Recognition of a bacterial YlxP-like protein by a nanobody

This site on the YlxP-like protein poses a mixed chemical problem. Its strands and loops set acidic side chains, which are costly to strip of water, beside hydrophobic ones that favor burial. A binder has to accommodate both.

Target sequence: MILAQAIIHLELPEVHTLKGRRSVINSLKDRLKAFNISVLDISGSYAKEADIALAWLAHDARQSAQIRQSVERVLERHFGEYLWDLEFEEL

Starting nanobody (VHH): EVQLVESGGGLVQPGRSLTLSCAASGFTGTVYRAGWYRQAPGKQRELVAAIRGDRGSYADSVKGRFTISRDNAKNSIYLQMNSLRPEDTALYYCAALIKIGSPRSYWGQGTQVTVSS

Every complex here is a computed model, and every outcome a prediction rather than a measurement. Numbering is sequential along each chain and follows no antibody scheme.

At the start, the nanobody's CDR loops meet the target segment from L83 to E87, and CDR3 also reaches target H9, E11 and E49. Framework residues cover the target loops around P13 and Y82.

Trial 1. R33A/L97Y changes a CDR1 arginine and a CDR3 leucine that both lie against target L83, W84 and D85, the arginine also hydrogen-bonding to the W84 backbone. The result is a predicted gain, and both swaps are kept. Y97 extends to target H9 and bonds to the backbone of L10 and E11. A33 makes little contact, while binder R52 takes over the W84 bond and gives up its salt bridge to target E72. The ring's reach may help, but neither swap is tested alone.

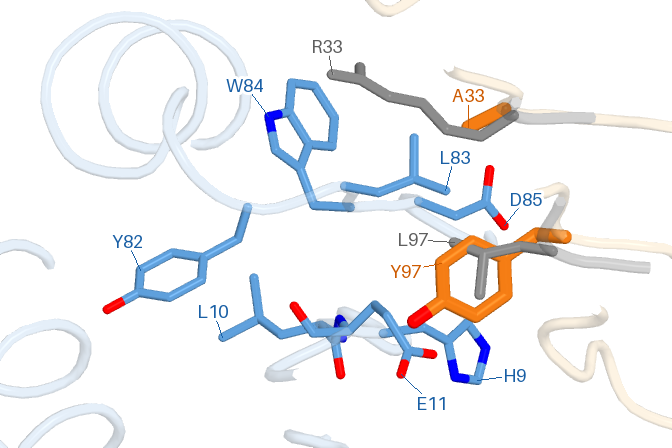
R33A/L97Y beside target H9 to E11 and Y82 to D85, with old side chains gray, new ones orange and target residues blue. Each close-up shows one of several predicted models, with close polar atoms joined by dashes; the text counts only contacts that most of the models share.

Trial 2. Y97K replaces the tyrosine that spans target H9 to E11 and L83 to D85. The swap is predicted to diminish binding. Lysine forms a salt bridge with target D85 but lacks the backbone bonds, and binder S105 loses its bond to target E49. An ion pair apparently cannot compensate for the ring.

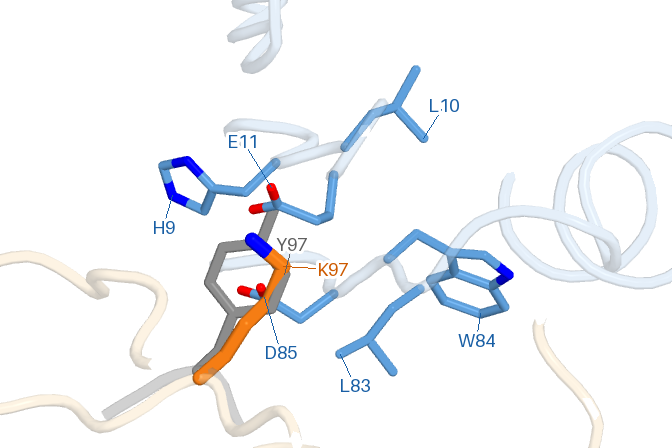
Y97K with target H9 to E11 and L83 to D85.

Trial 3. G35A adds a methyl group to a CDR1 glycine that only grazes target L83. The predicted loss is large. No reliable binding arrangement emerges, so contacts cannot explain it, though the position may have no room for a side chain.

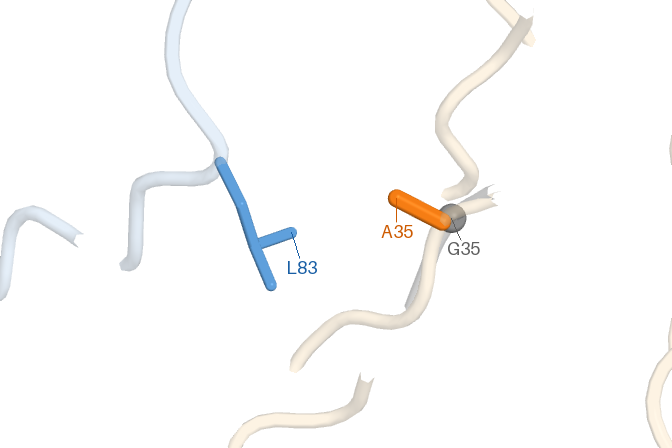
G35A near target L83.

Trial 4. R52S/A95I alters the CDR2 arginine that rests on target W84 and bonds to its backbone, along with a CDR3 alanine at the fringe of target L83. The predicted effect is negative. S52 abandons W84, and I95 meets target E11 and L83 while binder Y37 loses contact with L83. Either the missing bond or crowding by isoleucine could be responsible.

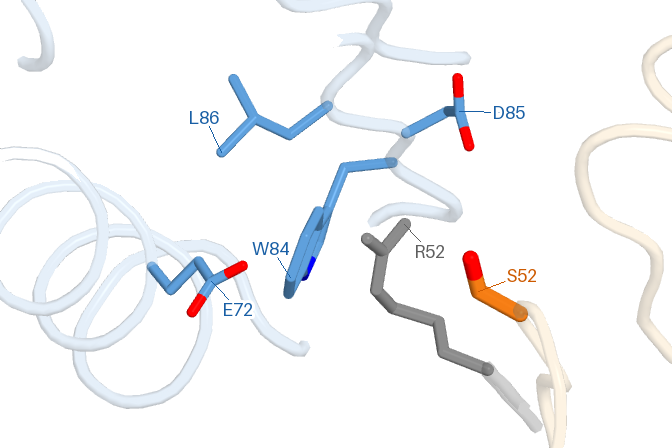
R52S with target E72 and W84 to L86.

Trial 5. A33Y/Y97M enlarges an alanine that skims target L83 to D85 and replaces the ring linking that stretch to H9 through E11. The pair is predicted to destabilize the complex greatly. Y33 now lies against target L83 to D85, but M97 lacks the backbone bonds and the D85 contact. A ring at 33 seems no substitute for one at 97, and may itself be too bulky.

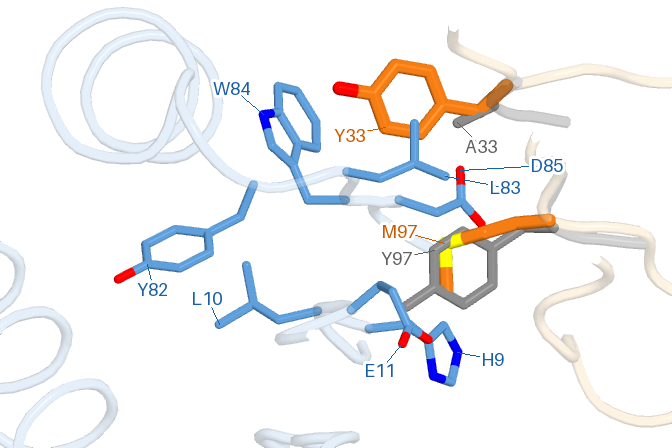
A33Y/Y97M with target H9 to E11 and Y82 to D85.

Trial 6. G35S puts a small polar side chain on the glycine bordering target L83. A large predicted loss follows, and the nanobody again cannot be placed with confidence. Since alanine and serine fare alike, the position probably needs glycine's size or backbone freedom.

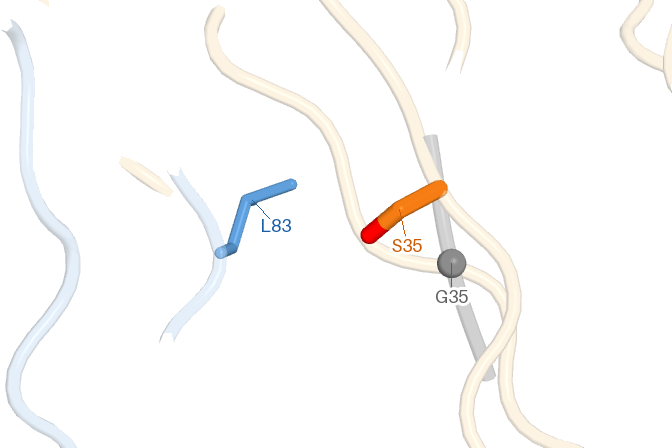
G35S near target L83.

Trial 7. P103T replaces a CDR3 proline that sits against target H9 and E87. It is predicted to boost binding and joins the best design so far. Threonine keeps the H9 contact and hydrogen-bonds to E87, its hydroxyl probably suiting the carboxylate better than proline's nonpolar ring does.

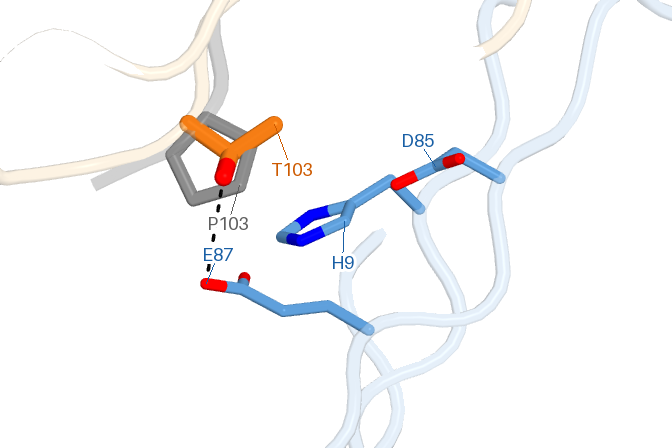
P103T with target H9, D85 and E87.

Trial 8. R52L exchanges the arginine at target W84 for a branched hydrocarbon. The predicted effect is strongly negative. The nanobody docks differently, with L52 against target S38 to L40 and A53 to A55. Leucine's side chain cannot bond to the W84 backbone, a link that may help hold the original orientation.

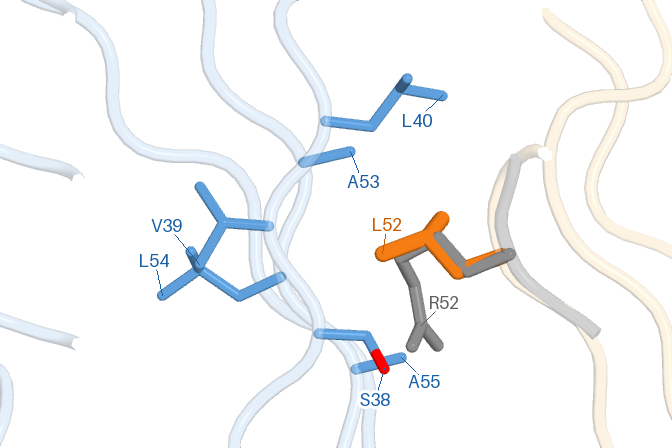
R52L with target S38 to L40 and A53 to A55, the old binder overlaid on the new pose.

Trial 9. Y97G removes the side chain that touches target H9 to E11 and L83 to D85. This is predicted to diminish binding sharply. There is no dependable model of the complex, but removing so central a ring would plausibly leave a cavity and loosen CDR3.

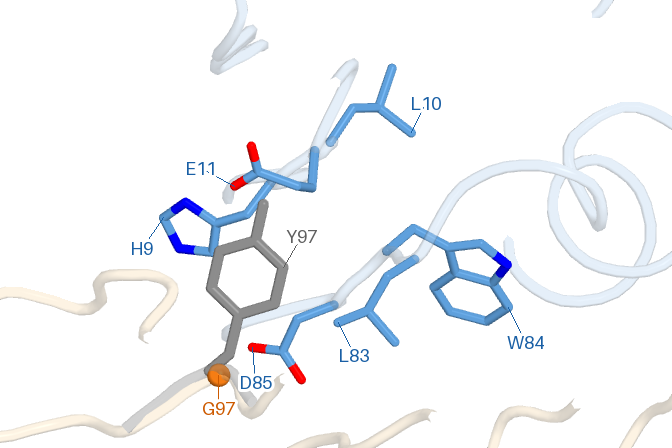
Y97G overlaid on the earlier design's pose, with target H9 to E11 and L83 to D85.

Trial 10. Y32R changes a CDR1 tyrosine that leans on target D85. The predicted gain is large, and the swap is carried forward. Arginine forms a salt bridge with target D85, bonds to the L86 backbone and lies against E87. A long, positive hydrogen-bond donor appears well matched to this acidic strand.

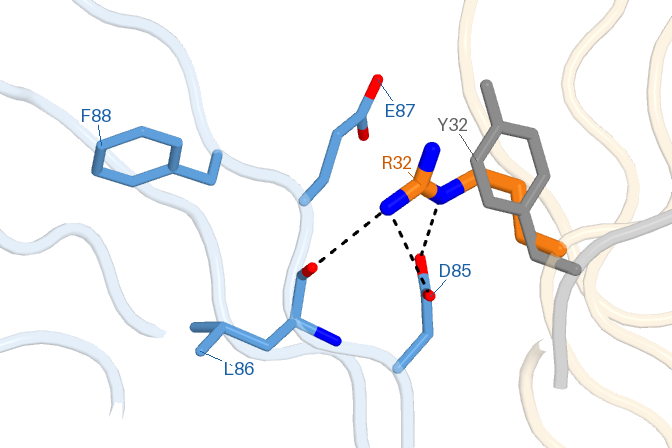
Y32R with target D85 to F88.

Trial 11. A33I/R52F replaces the alanine lightly touching target L83 to D85 and the arginine bonded to the W84 backbone. Together they bring a large predicted loss. I33 presses on target L83 and D85, while F52 contacts W84 without the hydrogen bond. Bulk at 33, the missing bond, or both may be the cause.

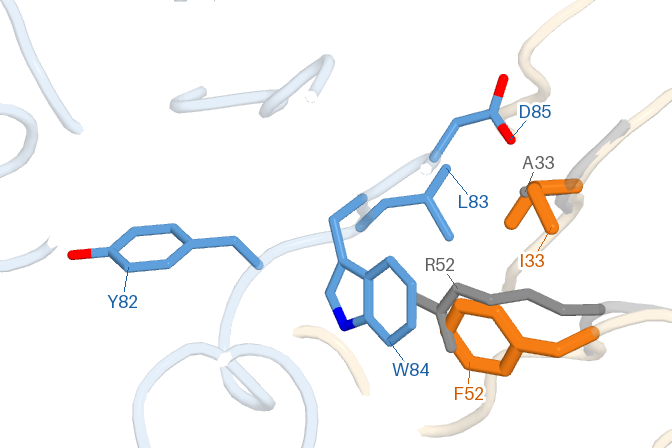
A33I/R52F with target Y82 to D85.

Trial 12. V31I/R52Y changes a CDR1 valine with no lasting target contact, plus the same arginine at target W84. Predicted binding is essentially unchanged, and neither swap is kept. I31 stays out of the interface. Y52 contacts target L83 and W84, preserving the backbone bond and adding a bond to W84 itself. This suggests that hydrogen bonding matters more than charge at 52.

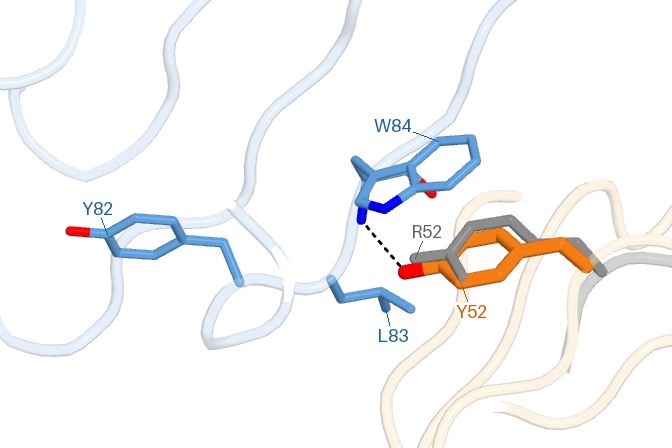
R52Y with target Y82, L83 and W84.

Trial 13. A95G trims the alanine that just brushes target L83. The swap is predicted to destabilize the complex. Glycine's own contact is similarly faint, but binder W107 comes away from target P13. The methyl group may support neighboring residues or steady the base of CDR3.

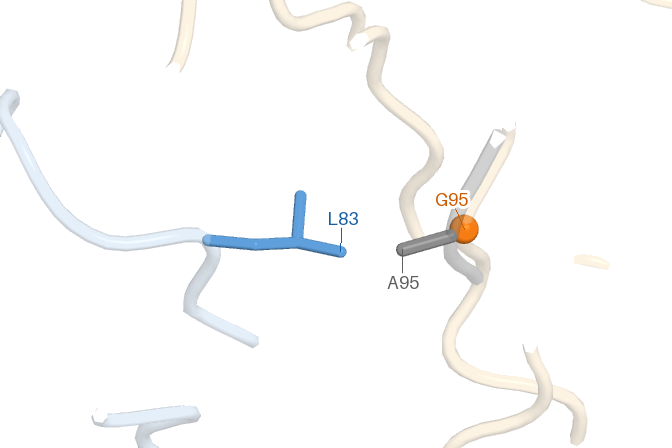
A95G near target L83.

Trial 14. R52Y/Y97L replaces the arginine bonded to target W84 and the tyrosine bonded to target L10 and E11. The outcome is a predicted loss. Y52 behaves as in trial 12, but L97 falls short of L10 and E11, and binder R32 and T103 lose their bonds to target L86 and E87. Because R52Y is tolerated in that trial, leucine is the likelier cause.

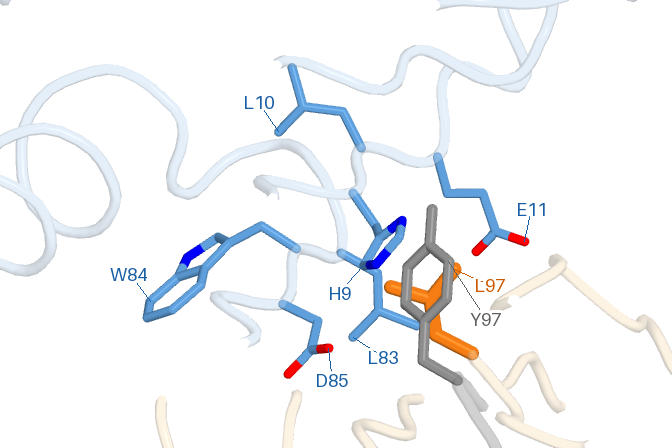
Y97L with target H9 to E11 and L83 to D85.

Trial 15. R32H/R55N removes arginines in CDR1 and CDR2 that form salt bridges with target D85 and E76, respectively. The predicted effect is negative. H32 hydrogen-bonds to D85 but misses target L86 and E87, and N55 finds no stable partner. Lost charge pairing is a likely reason, though each swap's share is unknown.

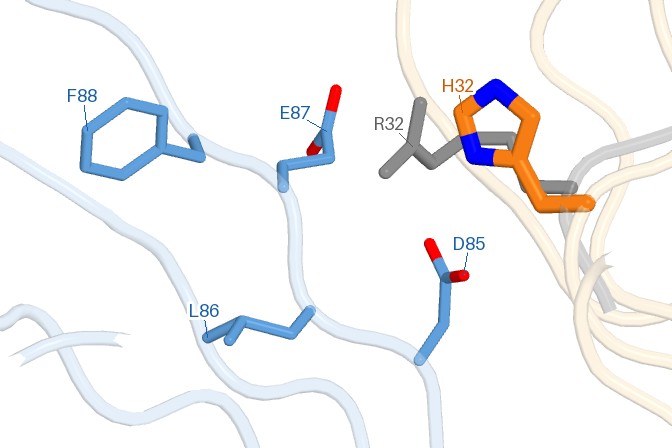
R32H with target D85 to F88.

Trial 16. Y97R places a positive charge where the ring covers target H9 to E11 and L83 to D85. It is predicted to diminish binding. Arginine bonds to target H9 and pairs with D85 but gives up L10, E11, L83 and W84. As with lysine, the new polar contacts seem worth less than the ring's broad fit.

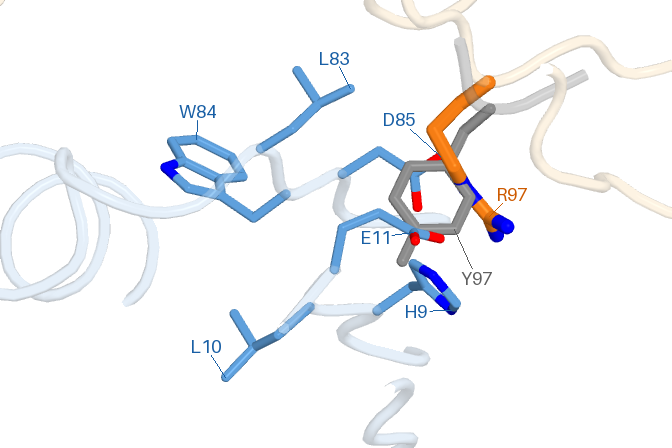
Y97R with target H9 to E11 and L83 to D85.

Trial 17. A33P puts proline in place of the alanine in marginal contact with target L83 to D85. The predicted effect is neutral, so alanine stays. P33 rests on target D85, while binder Y97 gains a bond to the target H9 backbone and packs less against E11. Proline is presumably compact enough to fit.

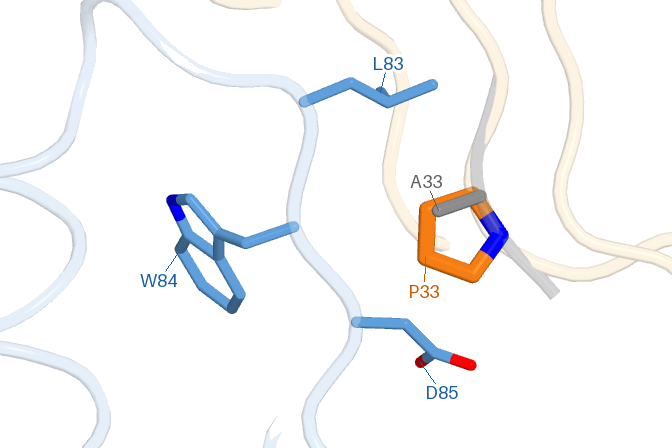
A33P with target L83, W84 and D85.

Trial 18. Y97F removes the hydroxyl from the tyrosine that bonds to the backbone of target L10 and E11. Predicted binding holds about level, and tyrosine is retained. Phenylalanine loses those bonds yet covers the same target residues, which suggests that the aromatic ring supplies most of this position's value.

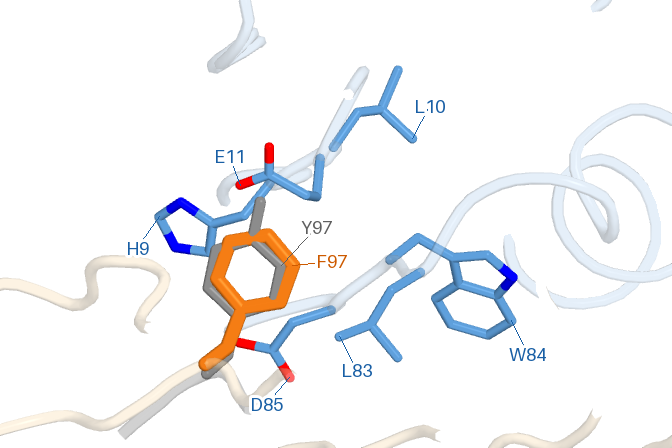
Y97F with target H9 to E11 and L83 to D85.

Trial 19. R32F/T103V substitutes nonpolar side chains for the arginine along target D85 to E87 and the threonine bonded to E87. The pair is predicted to destabilize the complex. F32 still touches target D85, and V103 touches H9 and E87, but their predecessors' polar bonds are gone. A new backbone bond from binder A33 to target D85 apparently does not make up for them.

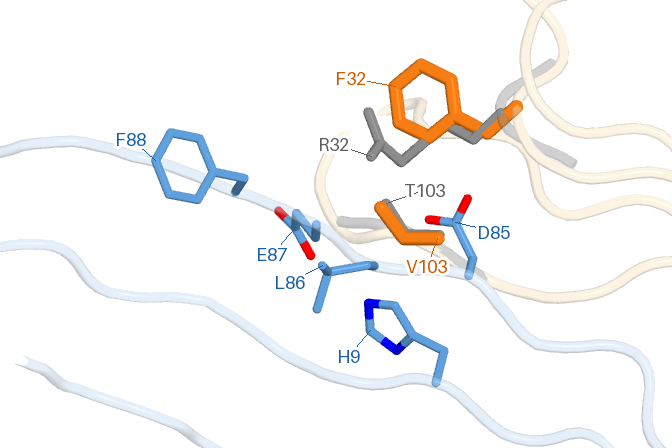
R32F/T103V with target H9 and D85 to F88.

The best design overall is Y32R/R33A/L97Y/P103T, a large predicted gain over the start, with a confidently modelled interface.

Final sequence: EVQLVESGGGLVQPGRSLTLSCAASGFTGTVRAAGWYRQAPGKQRELVAAIRGDRGSYADSVKGRFTISRDNAKNSIYLQMNSLRPEDTALYYCAAYIKIGSTRSYWGQGTQVTVSS

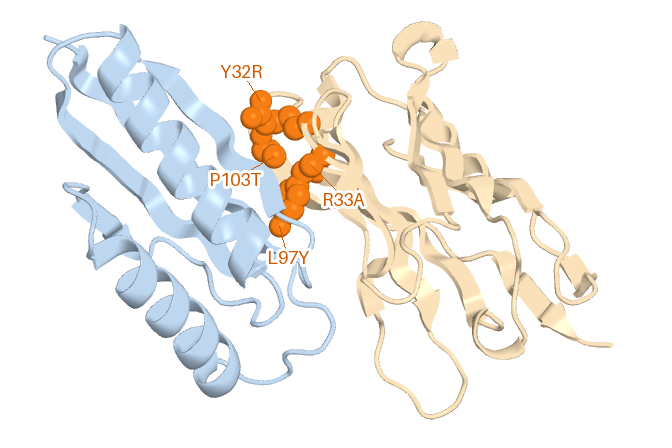
The final complex, with the target pale blue, the binder pale orange and side chains that differ from the start as orange spheres.

For this target, the predictions favor an aromatic center surrounded by polar partners. Binder position 97 does best with tyrosine or phenylalanine, spanning target H9 to E11 and L83 to D85. The acidic strand favors arginine at 32, for target D85 and the L86 backbone, and threonine at 103, for target E87. Position 52 suits a side chain that can bond to the target W84 backbone, either arginine or tyrosine. Nearby binder positions are best kept compact: alanine or proline at 33, glycine at 35 and alanine at 95.

The modelled interface also includes salt bridges from binder R55 and K99 to target E76 and E87, hydrogen bonds from binder S105, and framework contacts from Y37, Q44, R45, L47 and W107, although none of these residues is tested alone. The predictions argue against adding a side chain at 35, using leucine at 52, or trading the ring at 97 for a charged, aliphatic or absent side chain. Less certainly, since the evidence comes from paired swaps, they disfavor bulk at 33 and 95 and nonpolar residues at 32 and 103.